Fitting a minibinder to pyrophosphatase PpaX

This site on PpaX, a pyrophosphatase from an Acidobacteriota bacterium, poses a mixed chemical problem. Acidic and basic side chains lie among hydrophobic patches and loops with exposed backbone, so a binder must cover greasy surface without stranding a charge or a hydrogen-bonding group. Every structure and binding effect here is inferred by computation, not observed.

Target sequence: MRPFSTFLFDLDGTLIDSEALIMASFRHTMRTHLGAVPPDESWRAGFGTPLRPQLAKFADGPEQVLAMTATYRAHNLEHHDRLVQSFDGIRAVAETLLTQGMRLAIVTSKNRVASERGLRHCELDHLFTVRITSDDVVEHKPKPAPVLAALEALGSAAEETVFIGDSPADCEAGRAAGVSTAAVLWGPFTRERLAPHQPDYWLQTPDQILALAGSKQLE

Starting 67-residue binder: RITLLDAKDEVRRKVRSGAPADEILEILRKYFEFNDEELAVFRRYLDNGERAIVLEVFDDAPDPYDW

Modelled complex:
Amino acid sequence: MRPFSTFLFDLDGTLIDSEALIMASFRHTMRTHLGAVPPDESWRAGFGTPLRPQLAKFADGPEQVLAMTATYRAHNLEHHDRLVQSFDGIRAVAETLLTQGMRLAIVTSKNRVASERGLRHCELDHLFTVRITSDDVVEHKPKPAPVLAALEALGSAAEETVFIGDSPADCEAGRAAGVSTAAVLWGPFTRERLAPHQPDYWLQTPDQILALAGSKQLE
Amino acid sequence: RITLLDAKDEVRRKVRSGAPADEILEILRKYFEFNDEELAVFRRYLDNGERAIVLEVFDDAPDPYDW
């Protein structure tokens, strides 16, 4: 196995545990617009697809889709800090990678303001100074452009880079950009949902990221 | 060489300045991935003088996981 020197990370579901916020915002939106809350499974089944198409499954037309989106995002913003935290061990892993001289960047579909808030709240902002957000590109995951933008910002070669993510879009974007891909199993997607997208590595716990750096690798 | 943030700023500027609806809808279609039904809703808001609603609801795309 060839060690990597550049580590790209998704944000939500990889570094930051935002599922509680996502589910609370869903329940609030459905209660507000429908007067009832569908089963949680109906929203969880839609993880990994865009917000408006998911809301459309519950809405009575496009005007309500847009209104529900506004309600969802307002609740998400209001309750962020109470319901979001980093995954256990992630900060220590990022600190160790930086101490070892690795290059780190964020590659996220979240917008710049929300990404910066999540990073500050979870005390990750000083560890991830290179950040490619939805605001920084016009083509988004699963397309390769955000991954390629991160490589350019870091001055890194694709062959020395691994993209660590929790979703099918992460696996596809990394592969399309020519970087190695590592799927994490602590996020909202199961191995079954991720396997069709052929990640190069599977990670069960955050500390296993260090094995990809090679300086502490026993293999 | 436009970023999504540049597109967001342009939509805000055009809505606030009263630019023609077609100019605003072109940006929304190109950079925000709104479908034809959603764009029709935006056109109604613009044609009816409800520009503040456009500013409240347009900036929700294209983030496929930010929910």

Mutations are always in the binder, and target residues are labelled as such. Each trial modifies the reference, the best design so far, and is compared with it.

Q: Is F42M+D63N+Y65D predicted to bind at least as well as the reference?

A: No, it falls short. In the reference, F42 rests on target L66, D63 on target S109 and Y65 on target G48. The variant has no reliable pose, so the cost of removing two aromatic rings cannot be separated from that of moving a charge.

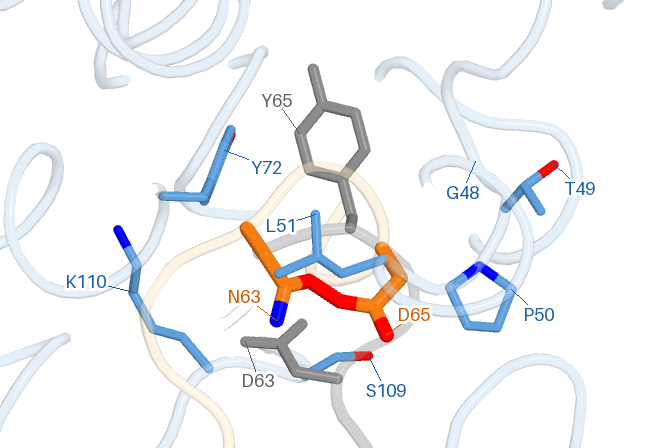
Y65D and D63N near target G48 and S109, with old side chains gray, new ones orange and target residues blue. Only one of the repeated predictions is pictured each time, with dashes for its possible hydrogen bonds; the discussion ignores those that don't recur across predictions.

Q: How would you characterise the predicted effect of I2V+L4M+L5Q?

A: Strongly favourable, and this becomes the reference. M4 keeps leucine's contacts with target S134 and D135, reaches target V138 and H140, and adds a backbone hydrogen bond to target V137. Flexible methionine may follow this loop better. V2 settles against target V138, while Q5 gives up packing on target D135 but keeps its backbone bond. Elsewhere, D60 loses its salt bridge to target R52 and gains target A70. No single mutation can be credited.

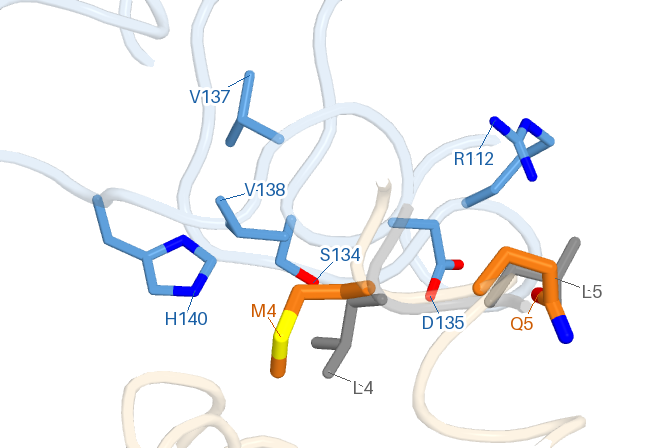
L4M and L5Q beside target S134, D135, V137, V138 and H140.

Q: Is predicted binding increased, decreased or unchanged by M4A+E37R+D60E?

A: Greatly decreased, with no dependable pose. Alanine is too short to reproduce M4's packing. E37R reverses a charge beside target P62, and D60E lengthens an acid against target A70. Any of these could contribute.

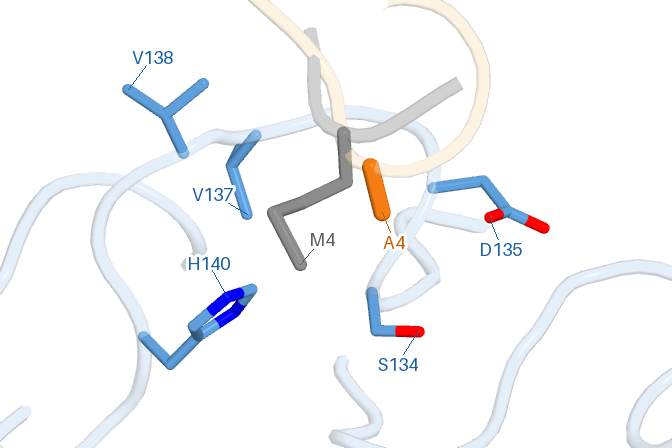
M4A overlaid on the reference pose, near target D135, V138 and H140.

Q: Does V2S+M4N+R44L raise predicted binding?

A: It doesn't; it lowers it sharply. N4 keeps the backbone bonds and hydrogen-bonds to target H140, but neither it nor S2 packs on target V138. L44 cannot make arginine's salt bridge to target E63. Hydrophobic cover and charge pairing are lost together.

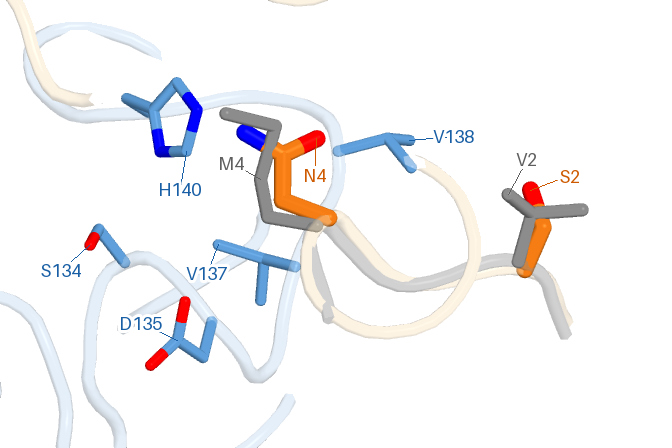
M4N and V2S near target D135, V138 and H140.

Q: Is Q5Y+F34Q+R44V expected to match or beat the reference?

A: No, it falls far short, and its placement is uncertain. Q5 binds target D135 through its backbone, which tyrosine could in principle also do. Likelier costs are removing F34's ring from target R52 and L66, and again the bridge to target E63.

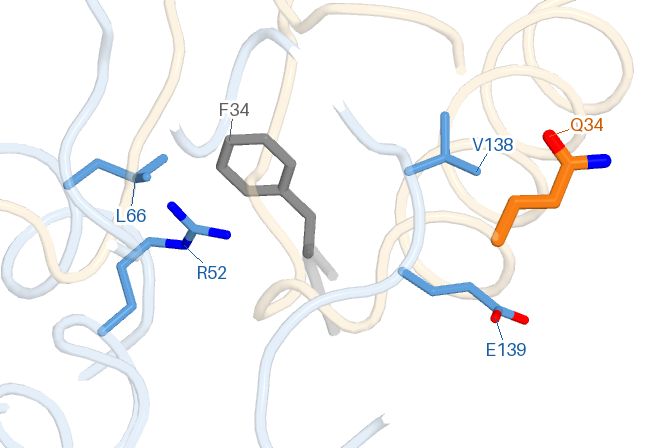
F34Q overlaid on the reference pose, near target R52 and L66.

Q: What is the modelled effect of F34L+F42H+D63V?

A: Very unfavourable, with no trustworthy pose. Valine cannot make D63's side-chain style of hydrogen bond to target N111 and S134, and leucine offers target R52 and L66 less surface than F34. F42 only grazes the target, so histidine might matter more to the binder's own fold.

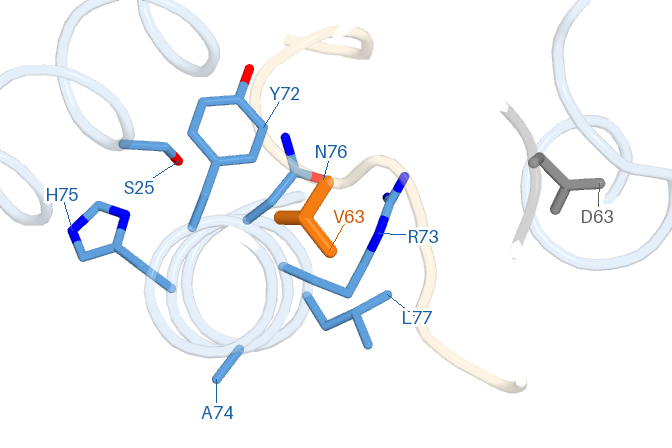
D63V overlaid on the reference pose, with target Y72, R73 and N76.

Q: Does predicted binding rise, fall or hold with E33L+E37Y+E38L?

A: It falls steeply, and no convincing pose emerges. E33 brushes target P50 and R52, E37 packs on target P62, and E38 forms a salt bridge with target R52. Removing these acids plausibly leaves that arginine poorly compensated.

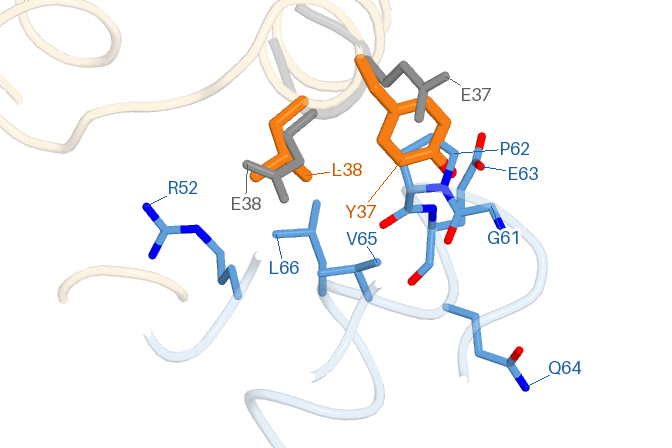
E38L and E37Y overlaid on the reference pose, near target R52 and P62.

Q: Is E38D+R44N+A61N predicted to raise binding?

A: No, it lowers it greatly, leaving the pose unresolved. Aspartate keeps E38's charge but may not reach target R52, and N44 has no charge to offer target E63. A61, whose backbone bonds to target R52, also grows bulkier.

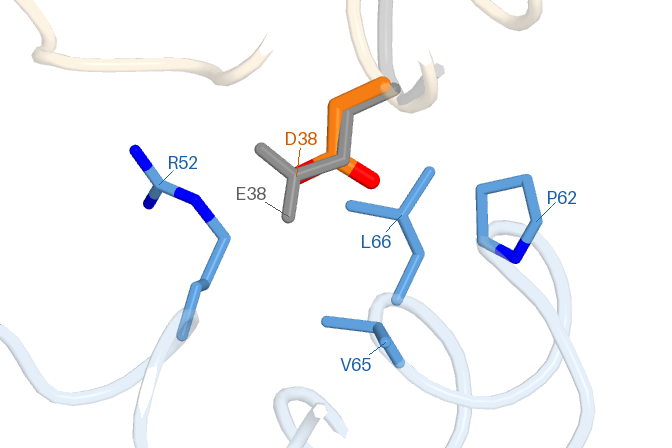
E38D overlaid on the reference pose, near target R52 and L66.

Q: I need a binder as good as the reference; is E33M+D66S+W67Q predicted to clear that bar?

A: No, it misses widely, and the pose shifts. W67 nestles among target I22, W43, G46, F47, T49, L51 and Q54, whereas Q67 packs only on target P50. Glutamine probably cannot fill this largely hydrophobic pocket. S66 forfeits salt bridges to target R73 and K110, though M33 makes a backbone bond to target R52.

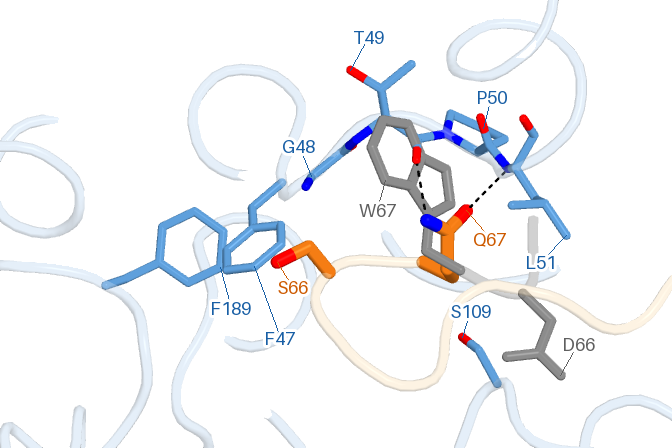
W67Q and D66S near target F47, P50 and L51, with the old binder overlaid on the new pose.

Q: How does A7L+N35T+D60N affect predicted binding?

A: Favourably, and the variant becomes the reference. L7 just reaches target V138, position 35 still has no lasting contact, and N60 packs on target A70 as aspartate did. Shedding an unpaired charge there may help. Yet V2, D66 and W67 each lose some contact, so the interface does not readily explain the gain.

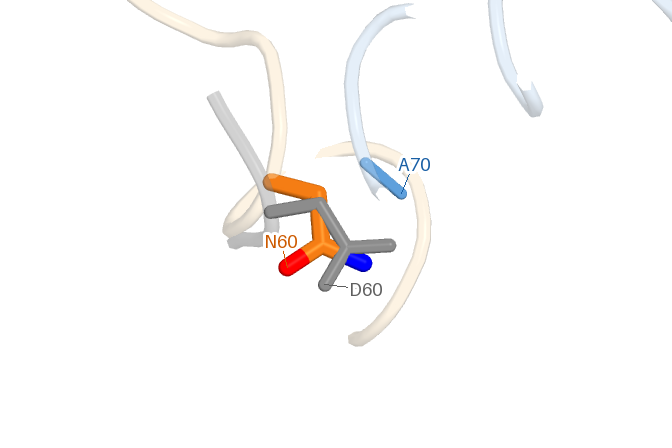
D60N beside target A70.

Q: How would you classify predicted binding after M4R+Q5R+Y65F?

A: Essentially unchanged, so the reference stays. R4 packs along the same loop and hydrogen-bonds to target H140, but loses the backbone bond to target V137. R5 packs on target D135 while approaching the like charge of target R112. F65 adds packing on target T49 and P50. Gains and costs may cancel.

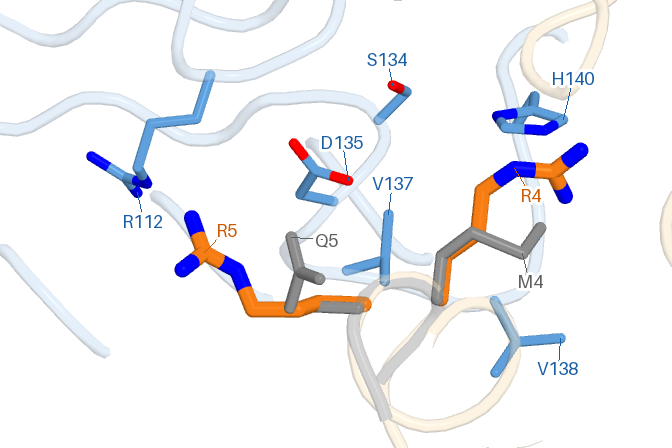
M4R and Q5R near target R112, D135 and H140.

Q: Does K8M+V57I+D66H improve modelled binding?

A: It doesn't; it weakens it considerably. M8 loses lysine's salt bridge to target D135, the clearest change. I57 still packs on target L66. H66, like D66 in this reference, only skims the target, but lacks a negative charge near target K110.

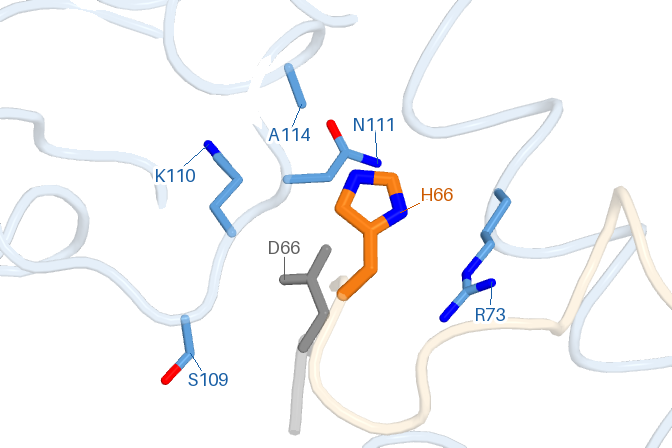
D66H near target R73, K110 and N111.

Q: Is M4Q+L7R+E38F expected to equal the reference or better?

A: No, it falls well below. F38 packs on target R52, P62, V65 and L66 but sacrifices the salt bridge, suggesting that added surface does not replace charge pairing. Q4 also loses packing on target H140, and R7 takes up packing on target V138 as Y31 loses it.

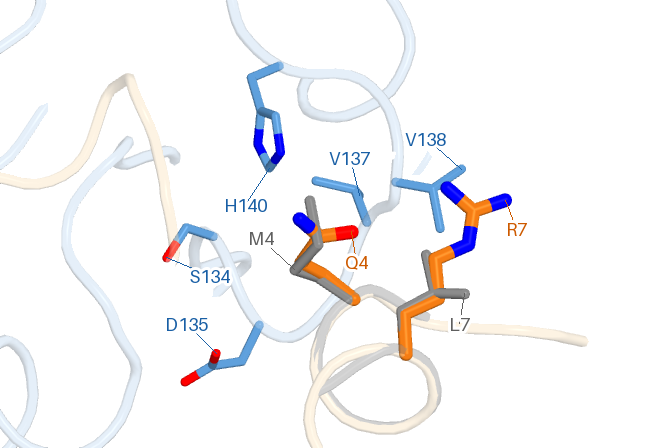
M4Q and L7R near target D135, V138 and H140.

Q: How would you describe the computed effect of V2L+E33Q+E38P?

A: Strongly unfavourable, with no credible pose. V2 and E33 make only glancing contacts in the reference. Proline is the likeliest cause, since it removes E38's bridge to target R52 and can distort the binder's third helix.

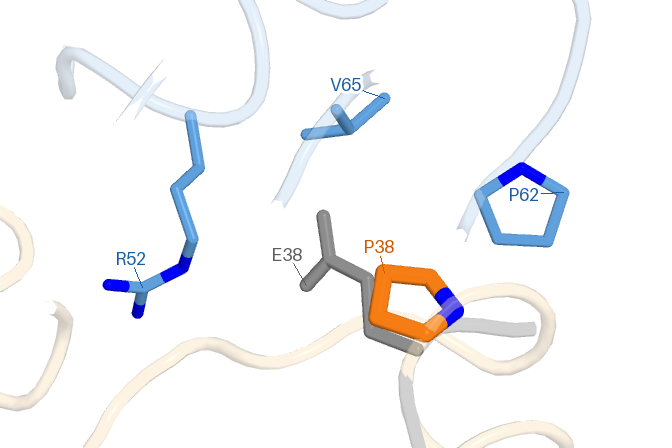
E38P near target R52, P62 and V65.

Q: Is binding predicted to increase, decrease or hold with M4W+A61G+D66N?

A: It decreases markedly. W4 packs broadly and hydrogen-bonds to target H140, but loses the backbone bond to target D135, perhaps through bulk. G61 keeps its backbone bond to target R52 but may loosen the tail, and N66 removes a charge near target R73 and K110.

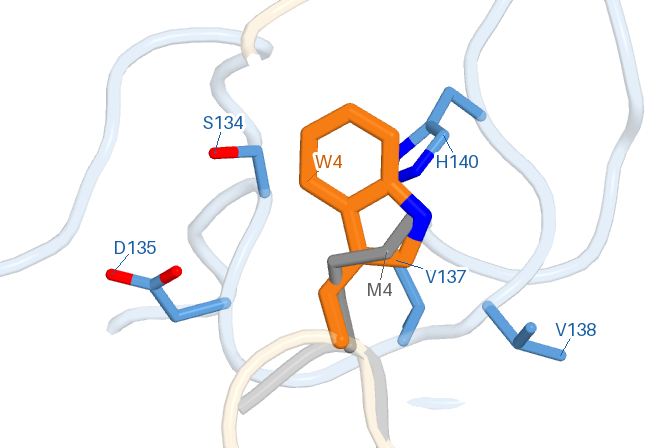
W4, from M4W, beside target D135, V138 and H140.

Q: Does E50Q+R51K+V57T raise predicted binding?

A: It does, and this becomes the reference. Binder positions 50 and 51 make no lasting target contact before or after, and T57 packs on target L66 like the similarly shaped valine. D66 regains a salt bridge to target K110, but the mutated residues' own contacts do not explain the improvement.

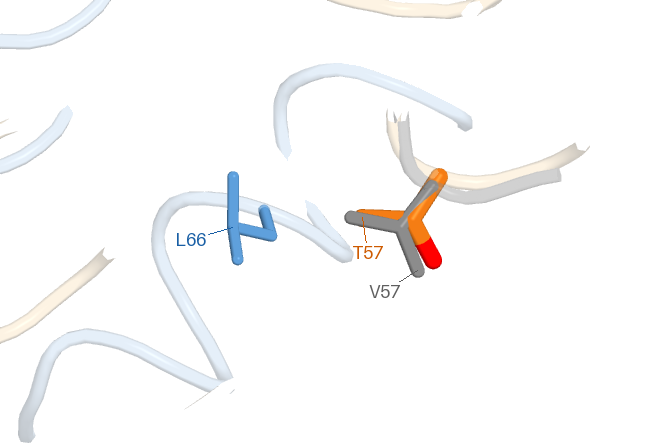
V57T beside target L66.

Q: Is M4R+V41R+A61Y predicted to do at least as well as the reference?

A: No, it does far worse and has no reliable pose. R4 was tolerated in an earlier combination, which casts suspicion on its companions. V41 sits against target P62, E63 and L66, and A61 lies by target R52, where arginine and tyrosine respectively may be too large.

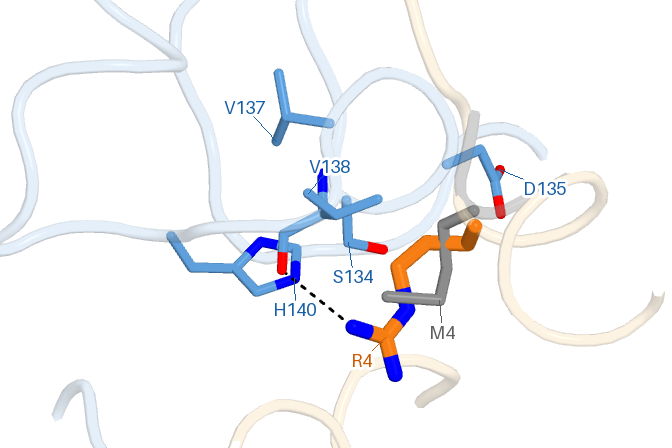
M4R overlaid on the reference pose, near target D135 and V138.

Q: What is the predicted effect of E33M+A52D+D66S?

A: Unfavourable: binding suffers. M33 keeps the backbone bond to target R52, and binder position 52 stays out of steady contact. S66 loses the salt bridges to target R73 and K110, the likely cost. The drop is milder than when E33M+D66S came with W67Q, which implicates the tryptophan there, although the references differ.

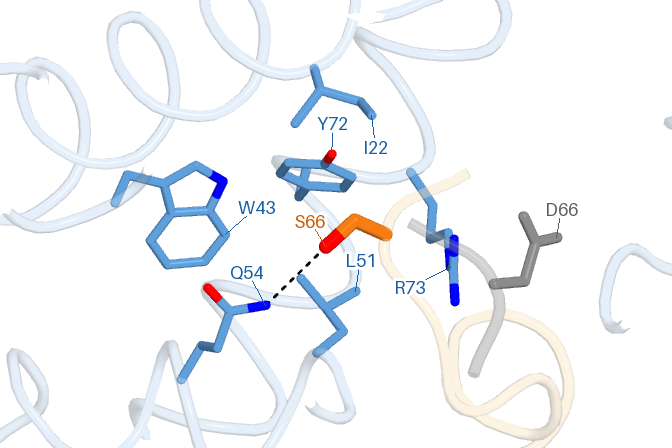
D66S near target L51 and R73, with the old binder overlaid on the new pose.

The best design carries I2V+L4M+L5Q, A7L+N35T+D60N and E50Q+R51K+V57T. It is predicted to bind far better than the start, with a confidently modelled interface.

Final sequence: RVTMQDLKDEVRRKVRSGAPADEILEILRKYFEFTDEELAVFRRYLDNGQKAIVLETFDNAPDPYDW

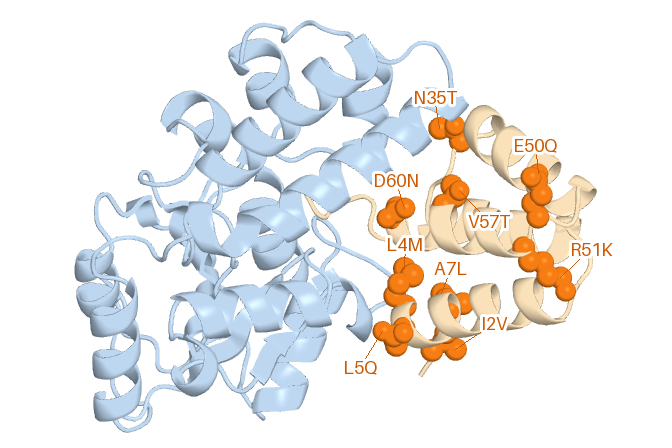
The final complex, with the target pale blue, the binder pale orange and side chains that differ from the start as orange spheres.

Because mutations came in groups, preferences at single positions remain inferences. The predictions favour tryptophan at binder position 67, filling the pocket around target W43 and F47. At position 4 they favour a long, flexible side chain such as methionine, with positions 4 and 5 bonding backbone to backbone with target D135. They favour complementary charges: K8 for target D135, E38 for target R52, R44 for target E63, and D66 for target R73 and K110. Aromatic F34 and compact V41 and T57 cover target L66, neutral N60 suits target A70, and polar D63 serves target N111 and S134. The changes to avoid are those that remove these salt bridges, shrink the hydrophobic anchors, or crowd positions 41 and 61.